Changing a minibinder against a UspA domain

The target, a UspA domain-containing protein from unclassified Betaproteobacteria, had this sequence: MTIYDPRKILVPVDLSELSMGGLRAAKEIAELRDAELKVLHVAQESDYMPSFRGGGYPTEFTRRMAIPTNKMLEEAQVELESRLNSMLKQVSAGPKVASILLWGEPIEEILRVAGSEDFDLIVMATHGRTGLNRLLIGSVAEQVIRRAPCPVLVIRDKVIGERDHPKVDRKDHEASEELIA

The starting binder, 93 residues long, had this one: DDEELREILERILDYISIAYEILAELAEDPDEEAFERRLEEDPRFEPEEEPGDIPAEVNLRGARLYIYERDGEWKVGVEVDGKRLYTIPLPEE

Structure prediction before any mutation:
Amino acid sequence: MTIYDPRKILVPVDLSELSMGGLRAAKEIAELRDAELKVLHVAQESDYMPSFRGGGYPTEFTRRMAIPTNKMLEEAQVELESRLNSMLKQVSAGPKVASILLWGEPIEEILRVAGSEDFDLIVMATHGRTGLNRLLIGSVAEQVIRRAPCPVLVIRDKVIGERDHPKVDRKDHEASEELIA
Amino acid sequence: DDEELREILERILDYISIAYEILAELAEDPDEEAFERRLEEDPRFEPEEEPGDIPAEVNLRGARLYIYERDGEWKVGVEVDGKRLYTIPLPEE
Repeated sequence: MTIYDPRKILVPVDLSELSMGGLRAAKEIAELRDAELKVLHVAQESDYMPSFRGGGYPTEFTRRMAIPTNKMLEEAQVELESRLNSMLKQVSAGPKVASILLWGEPIEEILRVAGSEDFDLIVMATHGRTGLNRLLIGSVAEQVIRRAPCPVLVIRDKVIGERDHPKVDRKDHEASEELIA
Repeated sequence: DDEELREILERILDYISIAYEILAELAEDPDEEAFERRLEEDPRFEPEEEPGDIPAEVNLRGARLYIYERDGEWKVGVEVDGKRLYTIPLPEE
């Protein structure tokens, strides 16, 4: 008897190879259940403007460079959307798979989307490590697990079929790394 | 490769469904001590054991399910409120 039949699956990704594995697993689940799949990346402005930290107080320099700041974010969005599309192509995504790019705090945006759009399952990938809870999950994933309005499936890298060590890019957000690692 | 991954994922979904039903039945008890006693007395739960390699885990609103393999058998470990670990022997299909 099976009462759990996800129809709408959310896959947060940080654009790394590990999150690609999570997407691949989520796609297989979506096909098994004929479910809709949405791939979500949440970008933070601070990571794409290293010369201007935070969204705090504008300085005289920041005010005079306001147009370049907006242009930098527009260019980042185009690049990020291209990387998302590349991930969809790599898994041969069908018509029930969509992607979306949001700006904000990863934990809050993931939770908001999961709740407001009535997602049935969140799928995330992680590196399995021996030790504490046998499955170390980054702080972003941990918070999503605790607060999600739906079940959160966390799959270890070896189940996804990855042979090599995950390639964690430390230039990405810490929150993004925690989504994957 | 893809067929093997698909079979594993289908089994994980079945395990989630079974664990979800069991936890929903038990979560109707508001008394934490009574809830823990029911877990200990339920024949579907075995005493906590050290889990082996954990390929996957699922969070179901305050309960954390660990899907793992030990001695060639798939099992589900259950953690509630971060303190109690139990094991549910899953049916083989």

The site had two parts. The binder's first helix lay against a target helix bearing Ala25, Glu28, Ile29, Leu32 and Arg33, and reached the target's N-terminal loop at Tyr4. The binder's first strand paired with a target strand through backbone hydrogen bonds to Val152, Val154 and Arg156.

All structures and binding changes here were computed, and none was measured. Each design was compared with its parent, the best design up to that point. Changed residues always belong to the binder, and the residues they touched to the target.

The first design changed Glu50 to Arg, Ile54 to Lys and Asn59 to Arg. Glu50 had no lasting contact, Ile54 touched Asn133 and Leu135, and Asn59 touched Ile145 and bonded to the Val152 backbone. Predicted binding dropped. The binder shifted, Lys54 only grazed Arg156, and Arg59 lost the backbone bond. Positive charges may have suited this largely nonpolar stretch poorly.

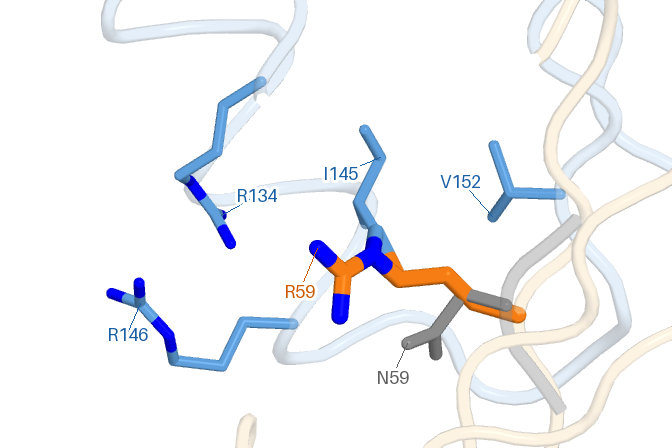
Asn59 to Arg near target Ile145 and Val152, with the old side chain gray, the new one orange and target residues blue. Throughout, dashed lines are the polar contacts of just the one model drawn; the text counts only contacts that most of the models share.

The next design changed Ile16, which rested on Tyr4, to Leu, and Glu21, which brushed Met1, to Met. Introducing the pair left predicted binding about level, and the parent stayed. Leu16 traded Tyr4 for a faint contact with Leu121, while Met21 settled against Met1. A small loss and a small gain may have cancelled.

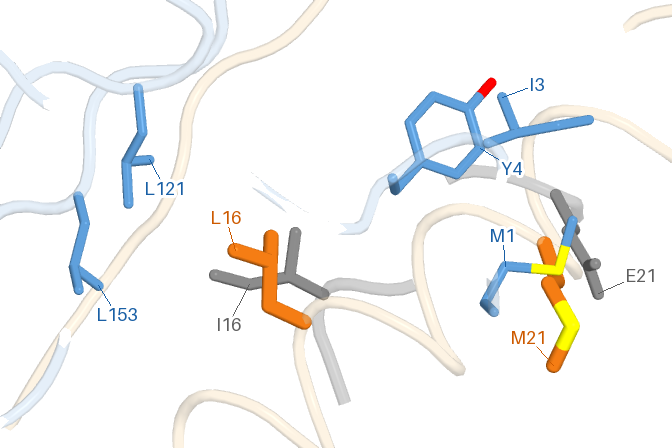
Ile16 to Leu and Glu21 to Met, with target Met1, Tyr4 and Leu121.

Tyr20 to Met was then combined with Asn59 to Phe. Tyr20 had grazed Ile3, and Asn59 lay against Ile145. Once these changes were made, the binder was predicted to bind more tightly, and it became the parent. Met20 reached Tyr4, and Phe59 kept the Val152 backbone bond while touching Ile137, Ile145 and Val154. Covering this hydrophobic patch with a ring probably helped, although Met20 may have shared the credit.

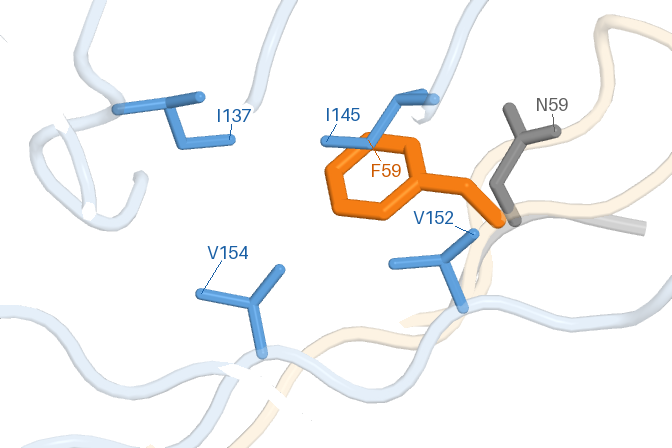
Asn59 to Phe among target Ile137, Ile145, Val152 and Val154.

Next came Ser17 to Asp, Ala24 to Asp and Tyr66 to Thr. Only Ser17 had a steady contact, touching Tyr4 and bonding to its backbone. When these entered the parent, predicted binding improved, and all three were carried forward. Asp17 touched Thr2, Ile3 and Tyr4 and bonded to the backbones of the latter two. A carboxylate accepts hydrogen bonds well from exposed backbone amides, a plausible source of the gain, since Asp24 made no contact and Thr66 only skimmed Asn133.

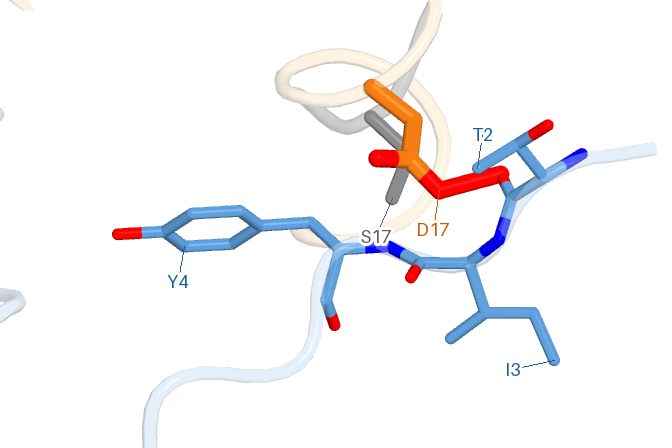
Ser17 to Asp beside target Thr2, Ile3 and Tyr4.

The following design changed Phe59, on its hydrophobic patch, to Trp, and Glu79, salt-bridged to Arg134, to Phe. Predicted binding fell steeply. Trp59 kept Ile145 and the backbone bond but lost Ile137 and Val154, and Phe79 found no partner. The larger ring may have fitted badly, but the lost salt bridge was another possible cause.

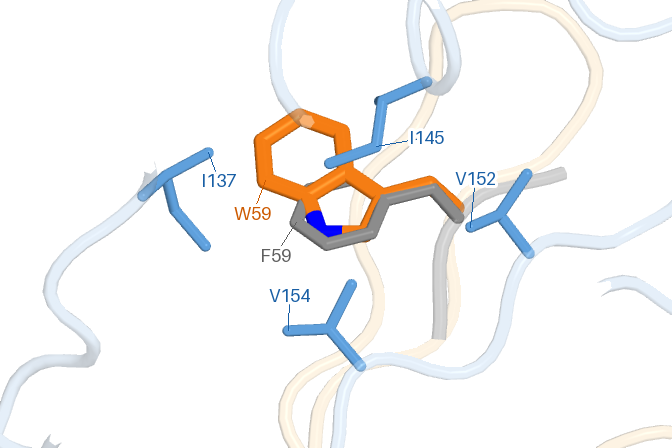
Phe59 to Trp with target Ile137, Ile145 and Val154.

Phe59 to Leu was paired with Arg64 to Leu. Phe59 spanned three hydrophobic side chains, while Arg64 lay against the like-charged Arg134. Introducing these changes lowered predicted binding. The binder moved, Leu59 kept only Ile145 and lost the backbone bond, and Leu64 brushed Leu132 and Ile145. Any relief of repulsion was apparently outweighed, perhaps because leucine could not cover the patch.

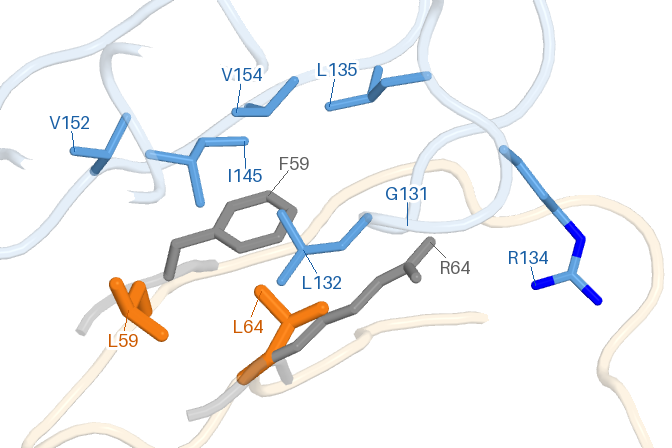
Phe59 to Leu and Arg64 to Leu, with target Leu132, Arg134, Ile145 and Val154.

Another design changed Met20 to Val, Ile54 to Tyr and Glu57 to Trp. Met20 touched Tyr4, Ile54 lay along the loop from Asn133 to Leu135, and Glu57 touched Arg134 and bonded to the Leu135 and Val154 backbones. With these adopted, the binder was predicted to bind more loosely. Val20 and Tyr54 kept only faint contacts. Trp57 touched Leu135, Val154 and Arg156 but lost the Leu135 hydrogen bond. The binder shifted, suggesting that two bulky rings were hard to accommodate.

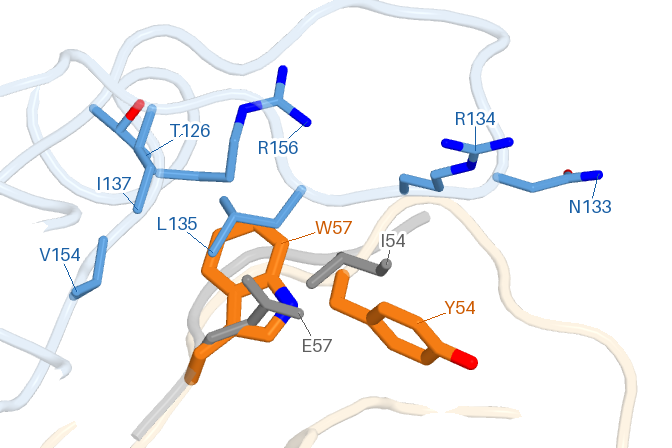
Ile54 to Tyr and Glu57 to Trp, with target Arg134, Leu135, Val154 and Arg156.

Leu13 to Ser came with Leu60 to Lys. Leu13 nestled among Tyr4, Pro6, Ile29 and Arg33, and Leu60 rested on Pro151. When the parent received both, predicted binding was greatly weakened. The binder moved, and Ser13 had only a hydrogen bond from its backbone to Arg33, while Lys60 still touched Pro151. Lost hydrophobic packing at position 13 was the likelier cause, though the new charge at 60 may have added to it.

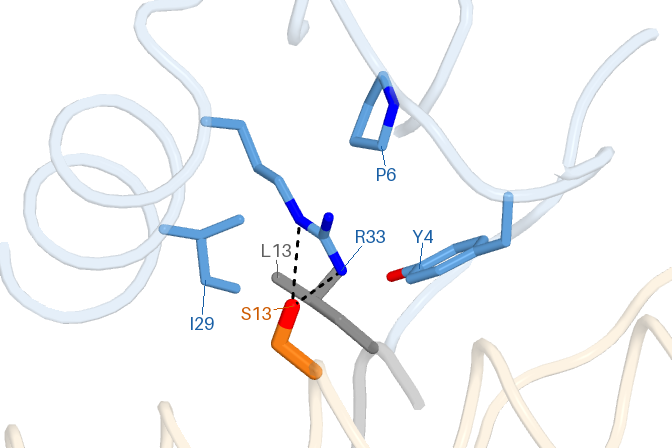
Leu13 to Ser with target Tyr4, Pro6, Ile29 and Arg33.

The next changes were Leu9 to Arg, Asp17 to Glu and Phe59 to Leu. Leu9 sat against Ala25, Glu28 and Ile29, Asp17 held the N-terminal loop, and Phe59 covered its patch. Predicted binding dropped sharply. Arg9 formed a salt bridge with Glu28 and bonded to the Val159 backbone, but left Ala25 and Ile29. Glu17 lost the Tyr4 bond, and Leu59 again missed Ile137 and Val154. New polar contacts apparently could not replace the nonpolar packing.

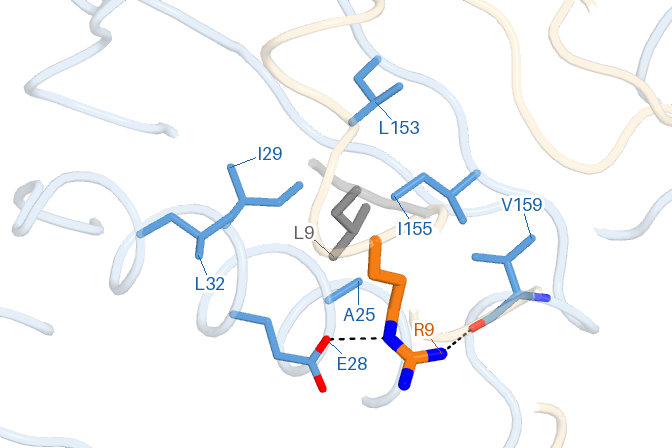
Leu9 to Arg with target Ala25, Glu28, Ile29 and Val159.

A further design changed Ile8 to Met, Glu21 to Leu and Val58 to Asn. Ile8 touched Val159, Glu21 grazed Thr2, and Val58 lay against Leu153. Introducing them lowered predicted binding greatly. The binder could not be placed reliably, so no contacts explained the result. Asparagine favors strands less than valine and is a poor partner for leucine, which made position 58 a suspect.

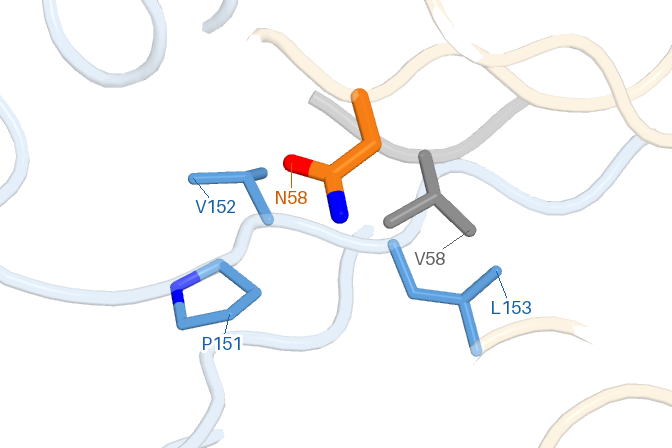
Val58 to Asn, laid onto the parent's pose, beside target Pro151, Val152 and Leu153.

Leu9 to Ile, Leu13 to Gly and Ile16 to Asn were tried together. Both leucines touched Ile29, and Leu13 and Ile16 touched Tyr4. Once changed, the binder was expected to hold the target more loosely. Ile9 exchanged Ala25 for Leu32, Gly13 hardly reached the target, and Asn16 lost contact. Binder residues 17 and 20 also left Tyr4. The helix had probably lost too much nonpolar surface, and glycine may have destabilized it.

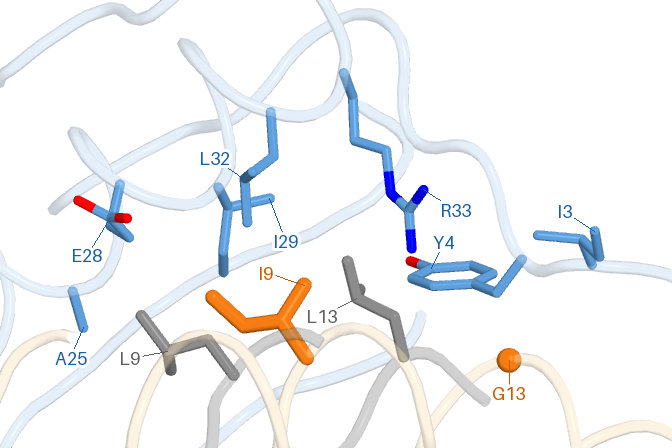
Leu9 to Ile and Leu13 to Gly, with target Tyr4, Ala25, Ile29 and Leu32.

Then came Ile12 to Thr, Asp17 to Lys and Pro55 to Gln. Ile12 touched Leu153, Asp17 bonded to the N-terminal loop, and Pro55 touched Val159 and paired with the Arg156 backbone. In this design predicted binding was essentially unchanged, and the parent stayed. Thr12 only brushed Leu153, Lys17 kept Tyr4 without hydrogen bonds, and Gln55 preserved both of proline's contacts. Either the Asp17 bonds mattered less than they had seemed to, or another change offset their loss.

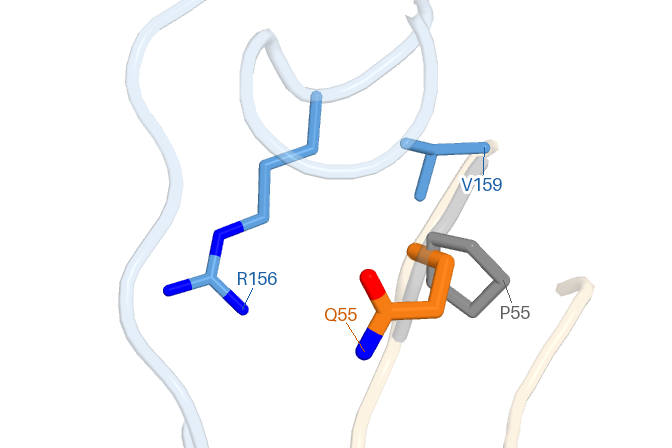
Pro55 to Gln beside target Arg156 and Val159.

Ile54 to Asp was combined with Glu79 to Tyr. Ile54 lay along the loop from Asn133 to Leu135, and Glu79 paired with its Arg134. Predicted binding dropped. Asp54 merely grazed Arg156 and Lys158, Tyr79 had no partner, and the binder's Glu57 lost its Arg134 contact and Leu135 bond. A weaker hold on this loop was the likely cost.

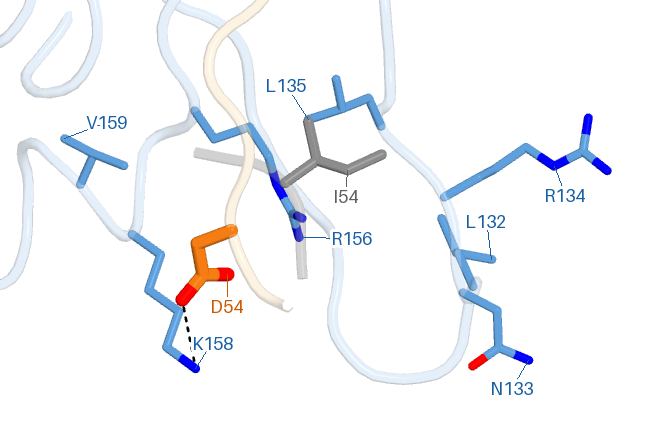
Ile54 to Asp with target Asn133, Arg134, Leu135, Arg156 and Lys158.

The next design changed Pro55 to Leu and Glu57 to Asp. Both residues paired with the target strand, while Pro55 also touched Val159, and Glu57 touched Arg134 and Leu135. Introducing the pair raised predicted binding, giving a new parent. Leu55 kept proline's contacts, Asp57 kept only the Val154 backbone bond, and the binder shifted, with its Asp53 salt-bridging Lys158 in place of Arg156. The contacts did not explain the gain, though they showed that position 57 need not hold the loop. Removing proline may have let the strand settle better.

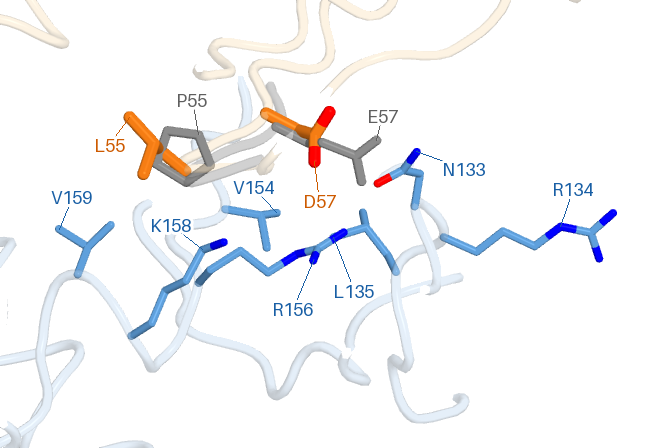
Pro55 to Leu and Glu57 to Asp, with target Leu135, Val154, Arg156 and Val159.

Asp2 to Ser was joined by Glu10 to Lys. Asp2 sat near the like-charged Glu28, and Glu10 touched Leu32. When these entered the parent, predicted binding improved, and both were kept. Ser2 just brushed Glu28, and Lys10 still touched Leu32. With contacts so similar, the likely benefit was less negative charge facing the target's Glu28 and Glu31.

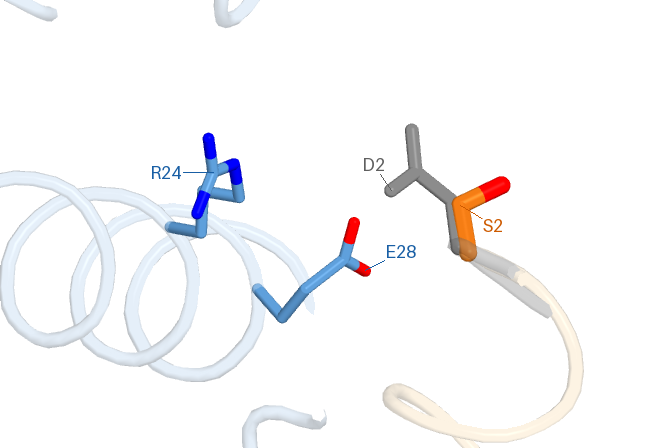
Asp2 to Ser near target Arg24 and Glu28.

Ala27 to Arg was tried with Ile54 to Val. Ala27 had no steady contact, and Ile54 by now only grazed Arg156 and Lys158. With both adopted, the binder was predicted to bind about as before, so the parent stayed. Arg27 touched nothing consistently, and the Val54 backbone bonded to Arg156. Trimming a side chain that was already little used presumably cost little.

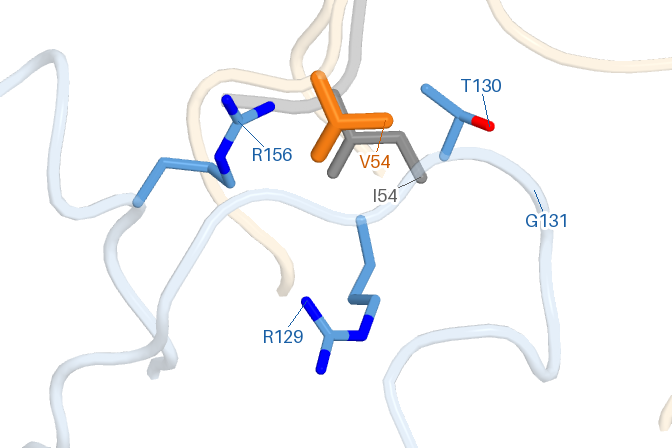
Ile54 to Val near target Thr130 and Arg156.

Asp53 to Trp came with Glu79 to Met. Asp53 was salt-bridged to Lys158, and Glu79 no longer had a steady partner. Predicted binding dropped. Trp53 lay against Arg156, Ile160 and Arg163, Met79 made no contact, and the binder shifted, losing a salt bridge from its Asp17 to target Arg33. This basic patch probably preferred an acid to a ring, although every design that replaced Glu79 had also fared worse.

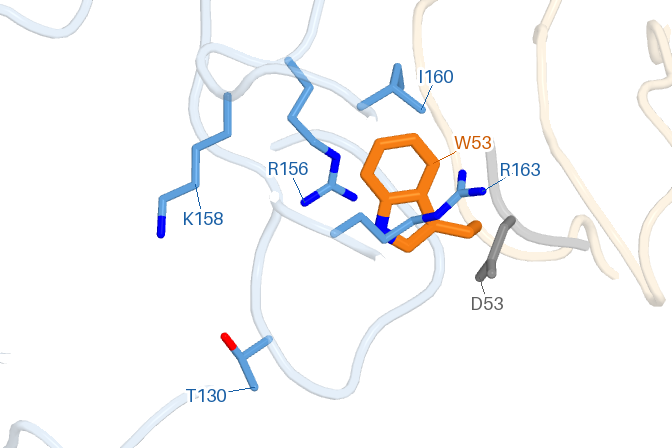
Asp53 to Trp among target Arg156, Lys158, Ile160 and Arg163.

The best design overall was the one completed by Asp2 to Ser and Glu10 to Lys, which also carried Asp17, Met20, Asp24, Leu55, Asp57, Phe59 and Thr66. Its interface was modelled with confidence, and its predicted binding was far better than the starting binder's.

Its sequence was: DSEELREILKRILDYIDIAMEILDELAEDPDEEAFERRLEEDPRFEPEEEPGDILADVFLRGARLTIYERDGEWKVGVEVDGKRLYTIPLPEE

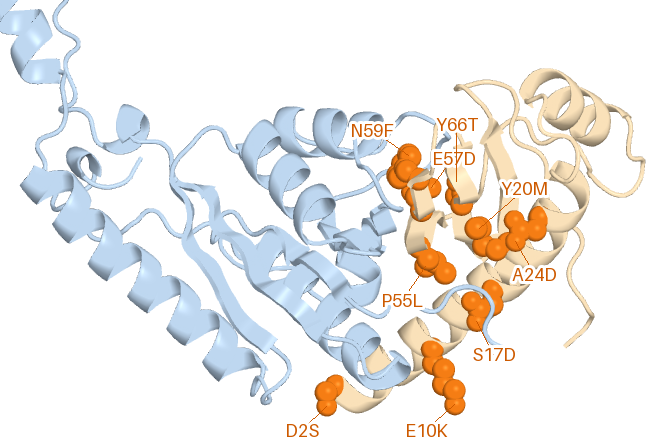
The whole final complex, with the target pale blue, the binder pale orange and side chains that differ from the start as orange spheres.

Since changes always came in groups, the lessons for single positions were inferences. On the binder's helix, the predictions favored leucines at 9 and 13 against target Ile29 and its neighbors, and less negative charge at 2 and 10, near target Glu28 and Leu32. Binder Asp17 suited target Thr2 and Arg33, but appeared replaceable.

On the binder's strand, they favored backbone pairing from Leu55, Asp57 and Phe59 to target Arg156, Val154 and Val152. The Phe59 ring suited target Ile145 and Val154, and an acid at 53 suited target Lys158. Nonpolar residues at 58 and 60 and Ile or Val at 54 were the safer choices. The predictions argued against charged or tiny residues at 9 and 13, Arg, Leu or Trp at 59, charges at 54, and large rings at 53, 54 and 57.